Antibody substitutions at the surface of an ArsC family reductase

The surface this antibody Fv covers, on an ArsC family reductase from Betaproteobacteria, is a patch of short loops and helical segments. It is rich in lysines, with an aspartate and exposed backbone groups among them.

Target sequence: MPSVTLYSIPNCDTMKKARAWLAEHPLDVVFHDYKKQGVSPELIQGWLALGATLDTLLNRKGTTWRKLDDASRAQAEQPDGAVALMVAQPSLIKRPVLVCDGQVLVGFSDASYQAFFAGRL

Starting Fv: VH: EVQLVQSGAEVKKPGASVKVSCKASGYIDTDAFTHWVRQAPGQGLEWIGGIHPAIDSRFYRRKFQGRVTMTADTSTSTVYMELSSLRSEDTAVYYCARKPDGYELHFLYWGQGTLVTVSS VL: DVQVTQSPSSLSASVGDRVTITCRSSQSLLDSIGDNGLSWYLHKPGKAPQLLIYEASNRASGVPDRFSGSGSGTDFTLTISSLQPEDFATYYCQQYYEDPYTFGQGTKVEIK

Predicted starting complex, target first:
């Protein structure tokens, strides 16, 4: 049974959709609640090493992004600055982040999960 | 821009069921849950649960499990909440609500409310 | 379940008054990402609840500047700096830090 780690906060609607999808499949899901455990730079850098990109991780369309001042948004143009900003304000991270078999998937859609798990179920 | 319009008031006897509708209009994020909240007379607001019709996902607050059923008709952008085995304590105004998107956690859009009266 | 308790349960005030309402949570609502899972709503009979404040201090779009939220952790305050005729209503705090979402019992603000 493939082991999946799902990083998120538990009560957003996107996470509830992802959990409902995963529960219908024979997967061993471990949930990492970063609302309680926090987000370290090492965690984000780990996702990048597995193939995530800063463009896929950073949510530029949400309320947290729109509240940032111009200096903070400019900080996100630099890779180290974007990581620091997401550590300081993890609500900027698109969620959930899924890790399975050394690969990463950011966000949820039925199509992306179907494609990701093709041949693994 | 999102508007939630609910069905009209209902009067029921103890032991009956009631089914309240919530129709969404305007710009609609189809990738969103509709939540239900009620307010009994003289009481605060109480969250009941939610439904996501596109992925057929439901979750209910524990005290309502076994009595509440949520369903949807995606062709009309309508969700339904049915509460069975009604008691006088179920007399309340029932609201549907939505969050701004799948990431934000607060309720922004609310229906106008549906009064359900349970009396013998 | 996380409980939130408001005070006062009611108050009488005049137009132009500064009004403060408090909300206390049975546990901290401050998460490790620096957000407080607390919102404030205005509610009038026969109307939908209206979001005023989210994340303890963020004013919702279209909400007048006279409304402000403050506090962190377990103690929160809604302030109306100069009460207007349309502000006579019941106010609710709500925690969304964890399921089940819970609301305060409300604070009714009445005209004097």
């Amino acid at each position: 049974m493939p082991s999946v780690t799902l990083y998120s906060i538990p009560n957003c609607d996107t996470m509830k959709k992802a959990r409902a999808w995963l529960a219908e499949h024979p997967l061993d899901v471990v949930f990492h609640d970063y609302k309680k455990q926090g987000v370290s730079p090492e965690l984000i850098q780990g996702w990048l090493a597995l193939g995530a990109t800063l463009d896929t991780l950073l949510n530029r369309k949400g309320t947290t992004w729109r509240k940032l001042d111009d200096a903070s948004r400019a900080q996100a143009e630099q890779p180290d600055g974007a990581v620091a900003l997401m550590v300081a304000q993890p609500s900027l991270i698109k969620r959930p982040v899924l890790v399975c078999d050394g690969q990463v998937l950011v966000g949820f859609s039925d199509a992306s999960y179907q494609a990701f798990f093709a041949g693994r179920l | 821009e999102v508007q939630l319009v609910q069905s009209g008031a209902e009067v029921k006897k103890p032991g009956a069921s009631v089914k309240v509708s919530c129709k969404a209009s305007g710009y609609i994020d189809t990738d969103a849950f509709t939540h239900w909240v009620r307010q009994a007379p003289g009481q605060g607001l109480e969250w009941i649960g939610g439904i996501h019709p596109a992925i057929d996902s439901r979750f209910y607050r524990r005290k309502f499990q076994g009595r509440v059923t949520m369903t949807a008709d995606t062709s009309t952008s309508t969700v339904y909440m049915e509460l069975s085995s009604l008691r006088s304590e179920d007399t309340a105004v029932y609201y549907c609500a939505r969050k701004p998107d799948g990431y934000e956690l607060h309720f922004l859009y609310w229906g106008q409310g549906t009064l359900v009266t349970v009396s013998s | 379940d996380v409980q939130v308790t408001q005070s006062p349960s009611s108050l009488s005030a005049s137009v132009g008054d500064r009004v403060t309402i408090t909300c206390r949570s049975s546990q901290s609502l401050l998460d490790s990402i620096g957000d407080n899972g607390l919102s404030w709503y205005l509610h009038k009979p026969g109307k939908a609840p209206q979001l005023l404040i989210y994340e303890a201090s963020n004013r919702a779009s279209g909400v007048p500047d006279r409304f402000s939220g403050s506090g962190s952790g377990t103690d929160f305050t809604l302030t109306i700096s100069s009460l207007q005729p349309e502000d006579f209503a019941t106010y609710y705090c709500q925690q969304y830090y964890e399921d089940p979402y819970t609301f305060g019992q409300g604070t009714k603000v009445e005209i004097k």

The patch spans the stretch from Ile9 to Lys17, the Lys35 and Lys36 pair, and the surroundings of Thr63, Ser91 and Arg95. Binder residues are marked HC (heavy chain) or LC (light chain), target residues carry no prefix, and numbering is sequential along each chain. All structures and effects on binding are computed predictions, not measurements. Each design modifies the incumbent, the best design so far.

1. HC F33K is expected to reduce affinity. HC Phe33 rests against Asp13, Lys16 and Lys17, while the variant has no reliable pose to inspect. A positive charge beside two target lysines is plausibly unwelcome, and the starting design remains the incumbent.

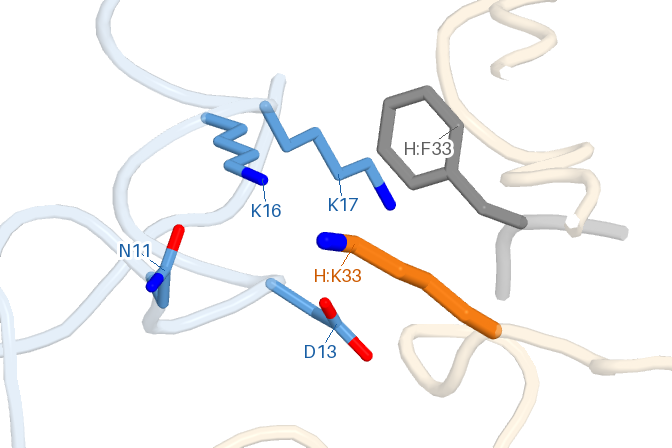
HC F33K near Asn11, Asp13, Lys16 and Lys17, with the old side chain gray, the new one orange and target residues blue. In every panel, a dashed line is a polar contact in that particular model; the text goes by what most predictions agree on, which may be fewer bonds.

2. HC F59Y with HC L105H leaves predicted affinity about the same. HC Tyr59 adds a hydrogen bond to Lys16. HC His105 keeps the leucine's contacts with Asn11 and Cys12 but loses Ile9, and hydrogen bonds elsewhere to the Asn11 and Thr63 backbones disappear. Gains and losses may cancel, and neither substitution is kept.

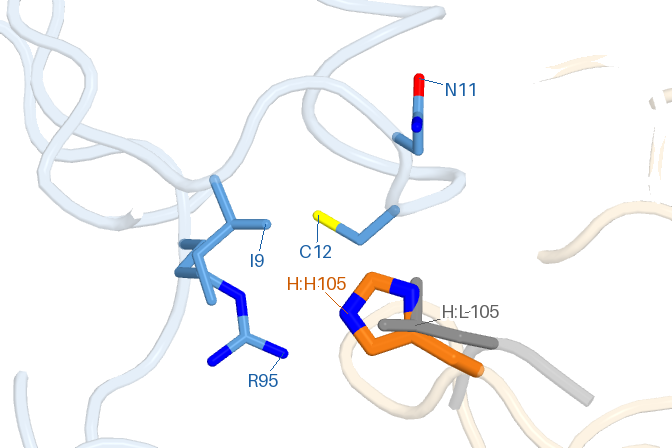
HC L105H with Ile9, Asn11, Cys12 and Arg95.

3. HC F33A is predicted to stabilize the complex and becomes the incumbent. Alanine gives up the ring's contacts with Lys16 and Lys17 but still touches Asp13 and hydrogen-bonds to it through the backbone. HC His52 now also engages Asp13, suggesting that a small, neutral residue lets its neighbours settle around this aspartate.

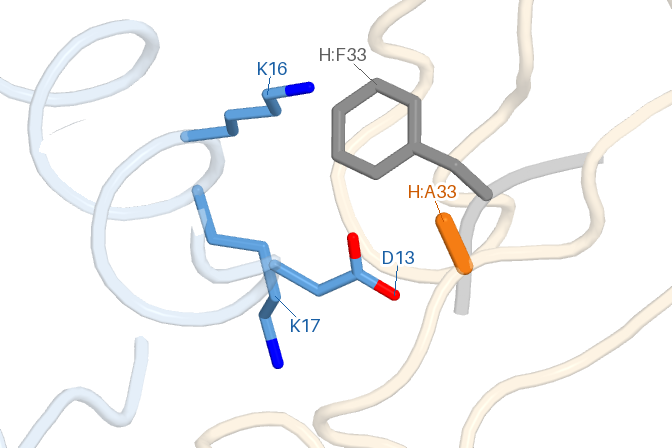
HC F33A beside Asp13, Lys16 and Lys17.

4. With HC S57R and LC S32G, the modelled interaction gets weaker. HC Ser57 only grazes Ala20, whereas LC Ser32 hydrogen-bonds to the backbone of Lys35, Lys36 and Gly38. The variant cannot be placed with confidence. Losing the hydroxyl or bringing arginine toward a basic surface could each be responsible.

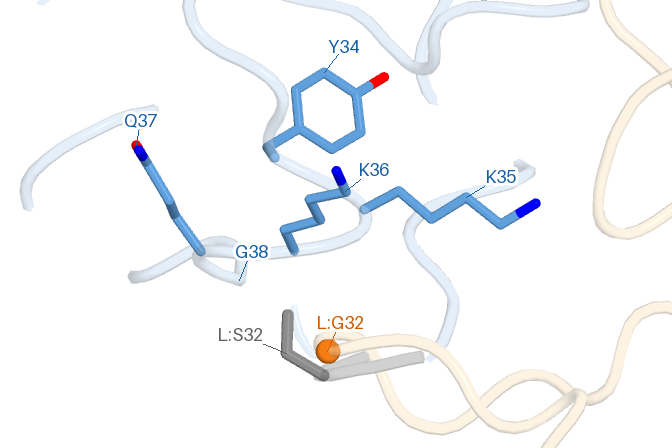
LC S32G alongside the target segment from Tyr34 to Gly38.

5. The design with LC Y54R and LC Y97I is inferior by the score. LC position 54 makes only marginal contact either way. LC Tyr97 lies against Lys35 and bonds through its backbone to Asn11 and Lys35, while isoleucine merely brushes Asn11. That loss is the likelier cause, though the pair is not separated.

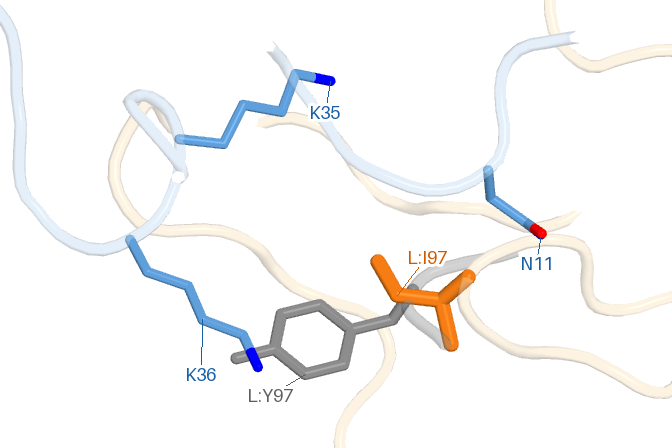
LC Y97I with Asn11, Lys35 and Lys36.

6. HC P100E and HC G102D together are expected to enhance affinity greatly, and both are carried forward. HC Glu100 trades proline's contact with Thr63 for a salt bridge to Arg66. HC Asp102 preserves glycine's backbone-to-backbone bonds with Asp13 and Thr14, packs against both, and forms a salt bridge with Lys17. Pairing with two basic residues apparently outweighs placing a carboxylate near Asp13, although neither substitution can be credited alone.

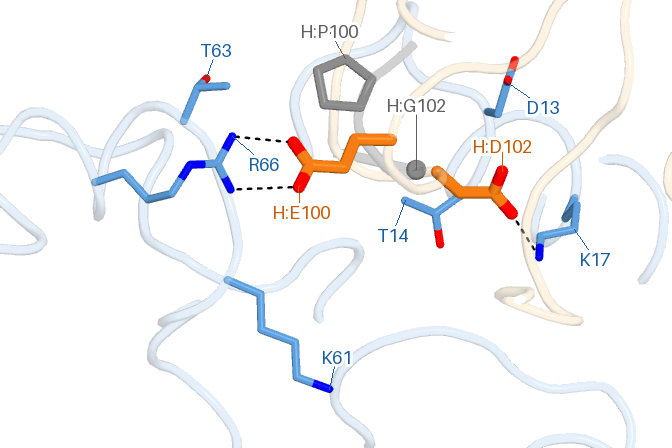
HC G102D and HC P100E among Asp13, Thr14, Lys17, Lys61, Thr63 and Arg66.

7. HC H52L plus HC K99G is predicted to destabilize the complex severely. The binder adopts another pose, in which HC position 52 leaves Asp13, Lys16 and Lys17 for Thr63 and Lys67. Glycine cannot replace the salt bridge from HC Lys99 to Asp13 and finds no lasting contact, so an anchor may have been removed.

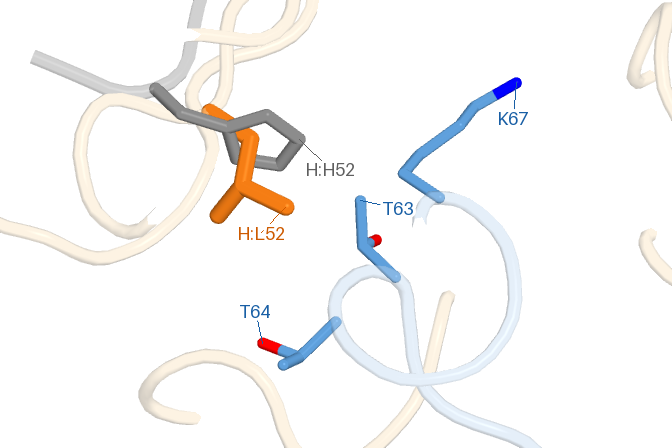
HC H52L with Thr63, Thr64 and Lys67, the old binder laid onto the new pose.

8. HC H52L plus LC S32E is superior by the score and becomes the incumbent. HC Leu52 lies against Lys16 and Lys17, presumably suiting their hydrocarbon stems. LC Glu32 loses serine's side-chain hydrogen bonds but keeps the backbone bond to Lys35 and touches both Lys35 and Lys36, where negative charge may help even without a salt bridge. Because leucine is accommodated here, HC K99G is the likelier source of the loss in design 7.

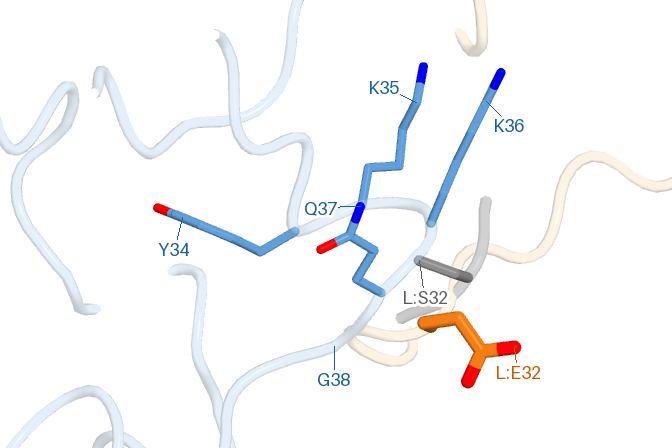
LC S32E beside Tyr34, Lys35, Lys36, Gln37 and Gly38.

9. After HC H106W, the modelled interaction is essentially unchanged. Tryptophan packs against Thr63, which histidine scarcely reaches. The added contact seems to be worth little, and the histidine stays.

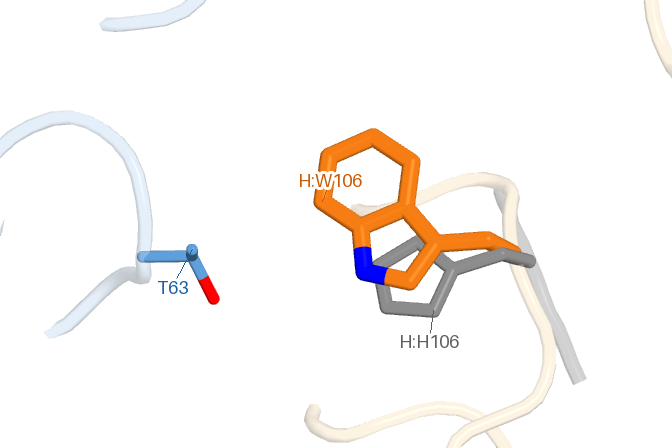
HC H106W next to Thr63.

10. HC Y103F is expected to reduce affinity. HC Tyr103 sits against Thr14 and Arg95, with a backbone hydrogen bond to the latter. Phenylalanine, in a different pose, meets Ile9, Tyr34, Lys35, Pro90 and Ser91. The old bond does not use the hydroxyl, so the contacts do not explain why removing it matters.

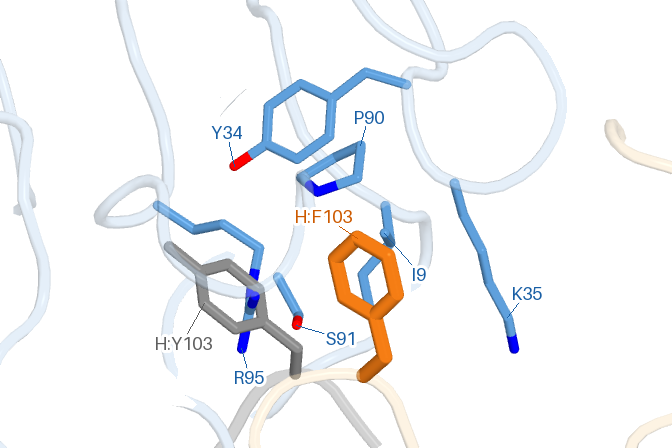
HC Y103F with Ile9, Tyr34, Lys35, Pro90, Ser91 and Arg95, the old binder superimposed on the new pose.

11. With LC Y96W, the modelled interaction gets much weaker. The pose changes, and this residue's backbone bonds to Lys16 instead of Asn11. The larger ring may not fit the original arrangement.

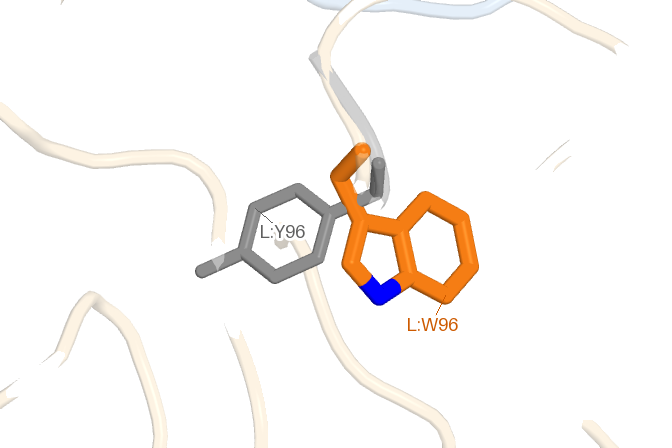
LC Y96W, with the old binder overlaid on the new pose.

12. HC E104S is far inferior by the score. HC Glu104 packs against Thr63 and hydrogen-bonds to both its side chain and its backbone, whereas serine only skims Arg95. HC Asp102 also loses its packing with Lys17. Serine is probably too short to reach across to Thr63.

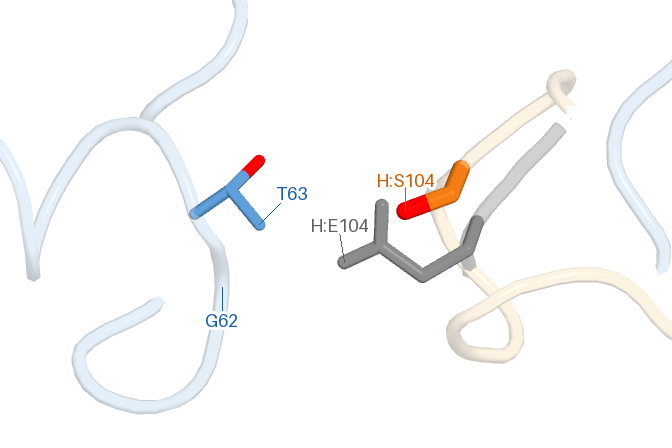
HC E104S with Gly62 and Thr63.

13. Combining LC E32Y and LC Y96I is predicted to destabilize the complex strongly. Both positions keep their backbone hydrogen bonds, and LC Tyr32 even extends to Gln37 and Gly38, though packing elsewhere with Lys17 and Tyr34 is lost. These contacts hardly account for so large a drop. The missing charge at LC 32 or the missing ring at LC 96 may contribute.

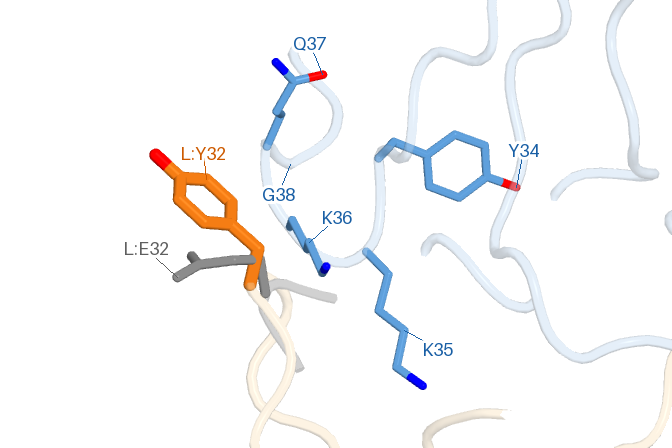
LC E32Y along target residues Tyr34 to Gly38.

14. HC L105K is expected to reduce affinity sharply. Lysine retains leucine's contacts with Ile9 and Cys12 but loses Asn11, and the backbone bonds from HC Asp102 to Asp13 and from LC Tyr96 to Asn11 vanish. Since largely neutral histidine appears tolerated in design 2, a full positive charge is the probable difficulty.

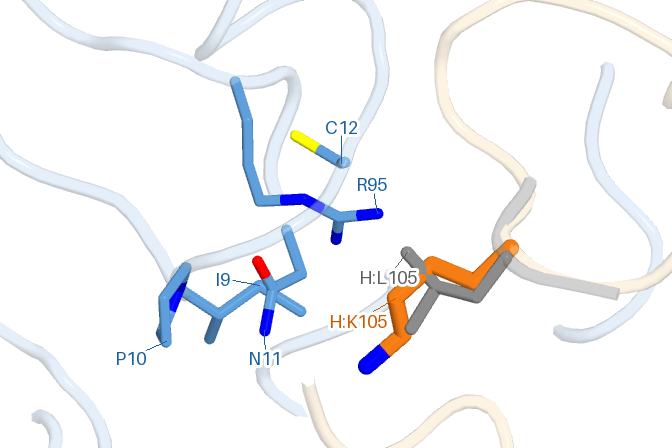
HC L105K with Ile9, Pro10, Asn11, Cys12 and Arg95.

Design 8 is the best overall and is predicted to bind far more strongly than the start, with a confidently modelled interface. It carries HC F33A, HC H52L, HC P100E, HC G102D and LC S32E.

Final Fv: VH: EVQLVQSGAEVKKPGASVKVSCKASGYIDTDAATHWVRQAPGQGLEWIGGILPAIDSRFYRRKFQGRVTMTADTSTSTVYMELSSLRSEDTAVYYCARKEDDYELHFLYWGQGTLVTVSS VL: DVQVTQSPSSLSASVGDRVTITCRSSQSLLDEIGDNGLSWYLHKPGKAPQLLIYEASNRASGVPDRFSGSGSGTDFTLTISSLQPEDFATYYCQQYYEDPYTFGQGTKVEIK

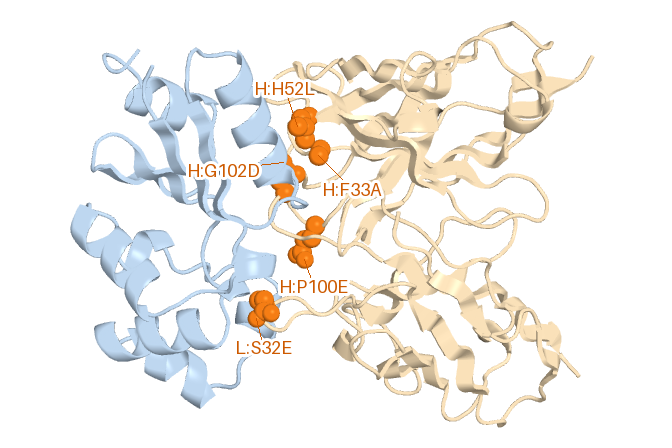
The whole final complex, with the target pale blue, the binder pale orange and side chains that differ from the start as orange spheres.

Against this target, the predictions favor an acidic third heavy-chain loop, with HC Glu100 facing Arg66, HC Asp102 facing Lys17 and HC Glu104 reaching Thr63. Around Asp13 they favor a positive partner, HC Lys99, and a small neutral residue at HC 33. Leucine suits HC 105, against Ile9 and Cys12, and the pairing of HC Leu52 with LC Glu32 suits the target's two lysine pairs. Tyrosine is best retained at HC 103 and LC 96, and probably at LC 97.

The predictions disfavor lysine at HC 33 or HC 105, a short side chain at HC 104 and probably HC 99, and a larger ring at LC 96. Extra contact alone, as at HC 106, brings no clear predicted gain. This surface appears to want complementary charges, placed so that the backbone hydrogen bonds around Asn11, Asp13 and Thr14 are preserved.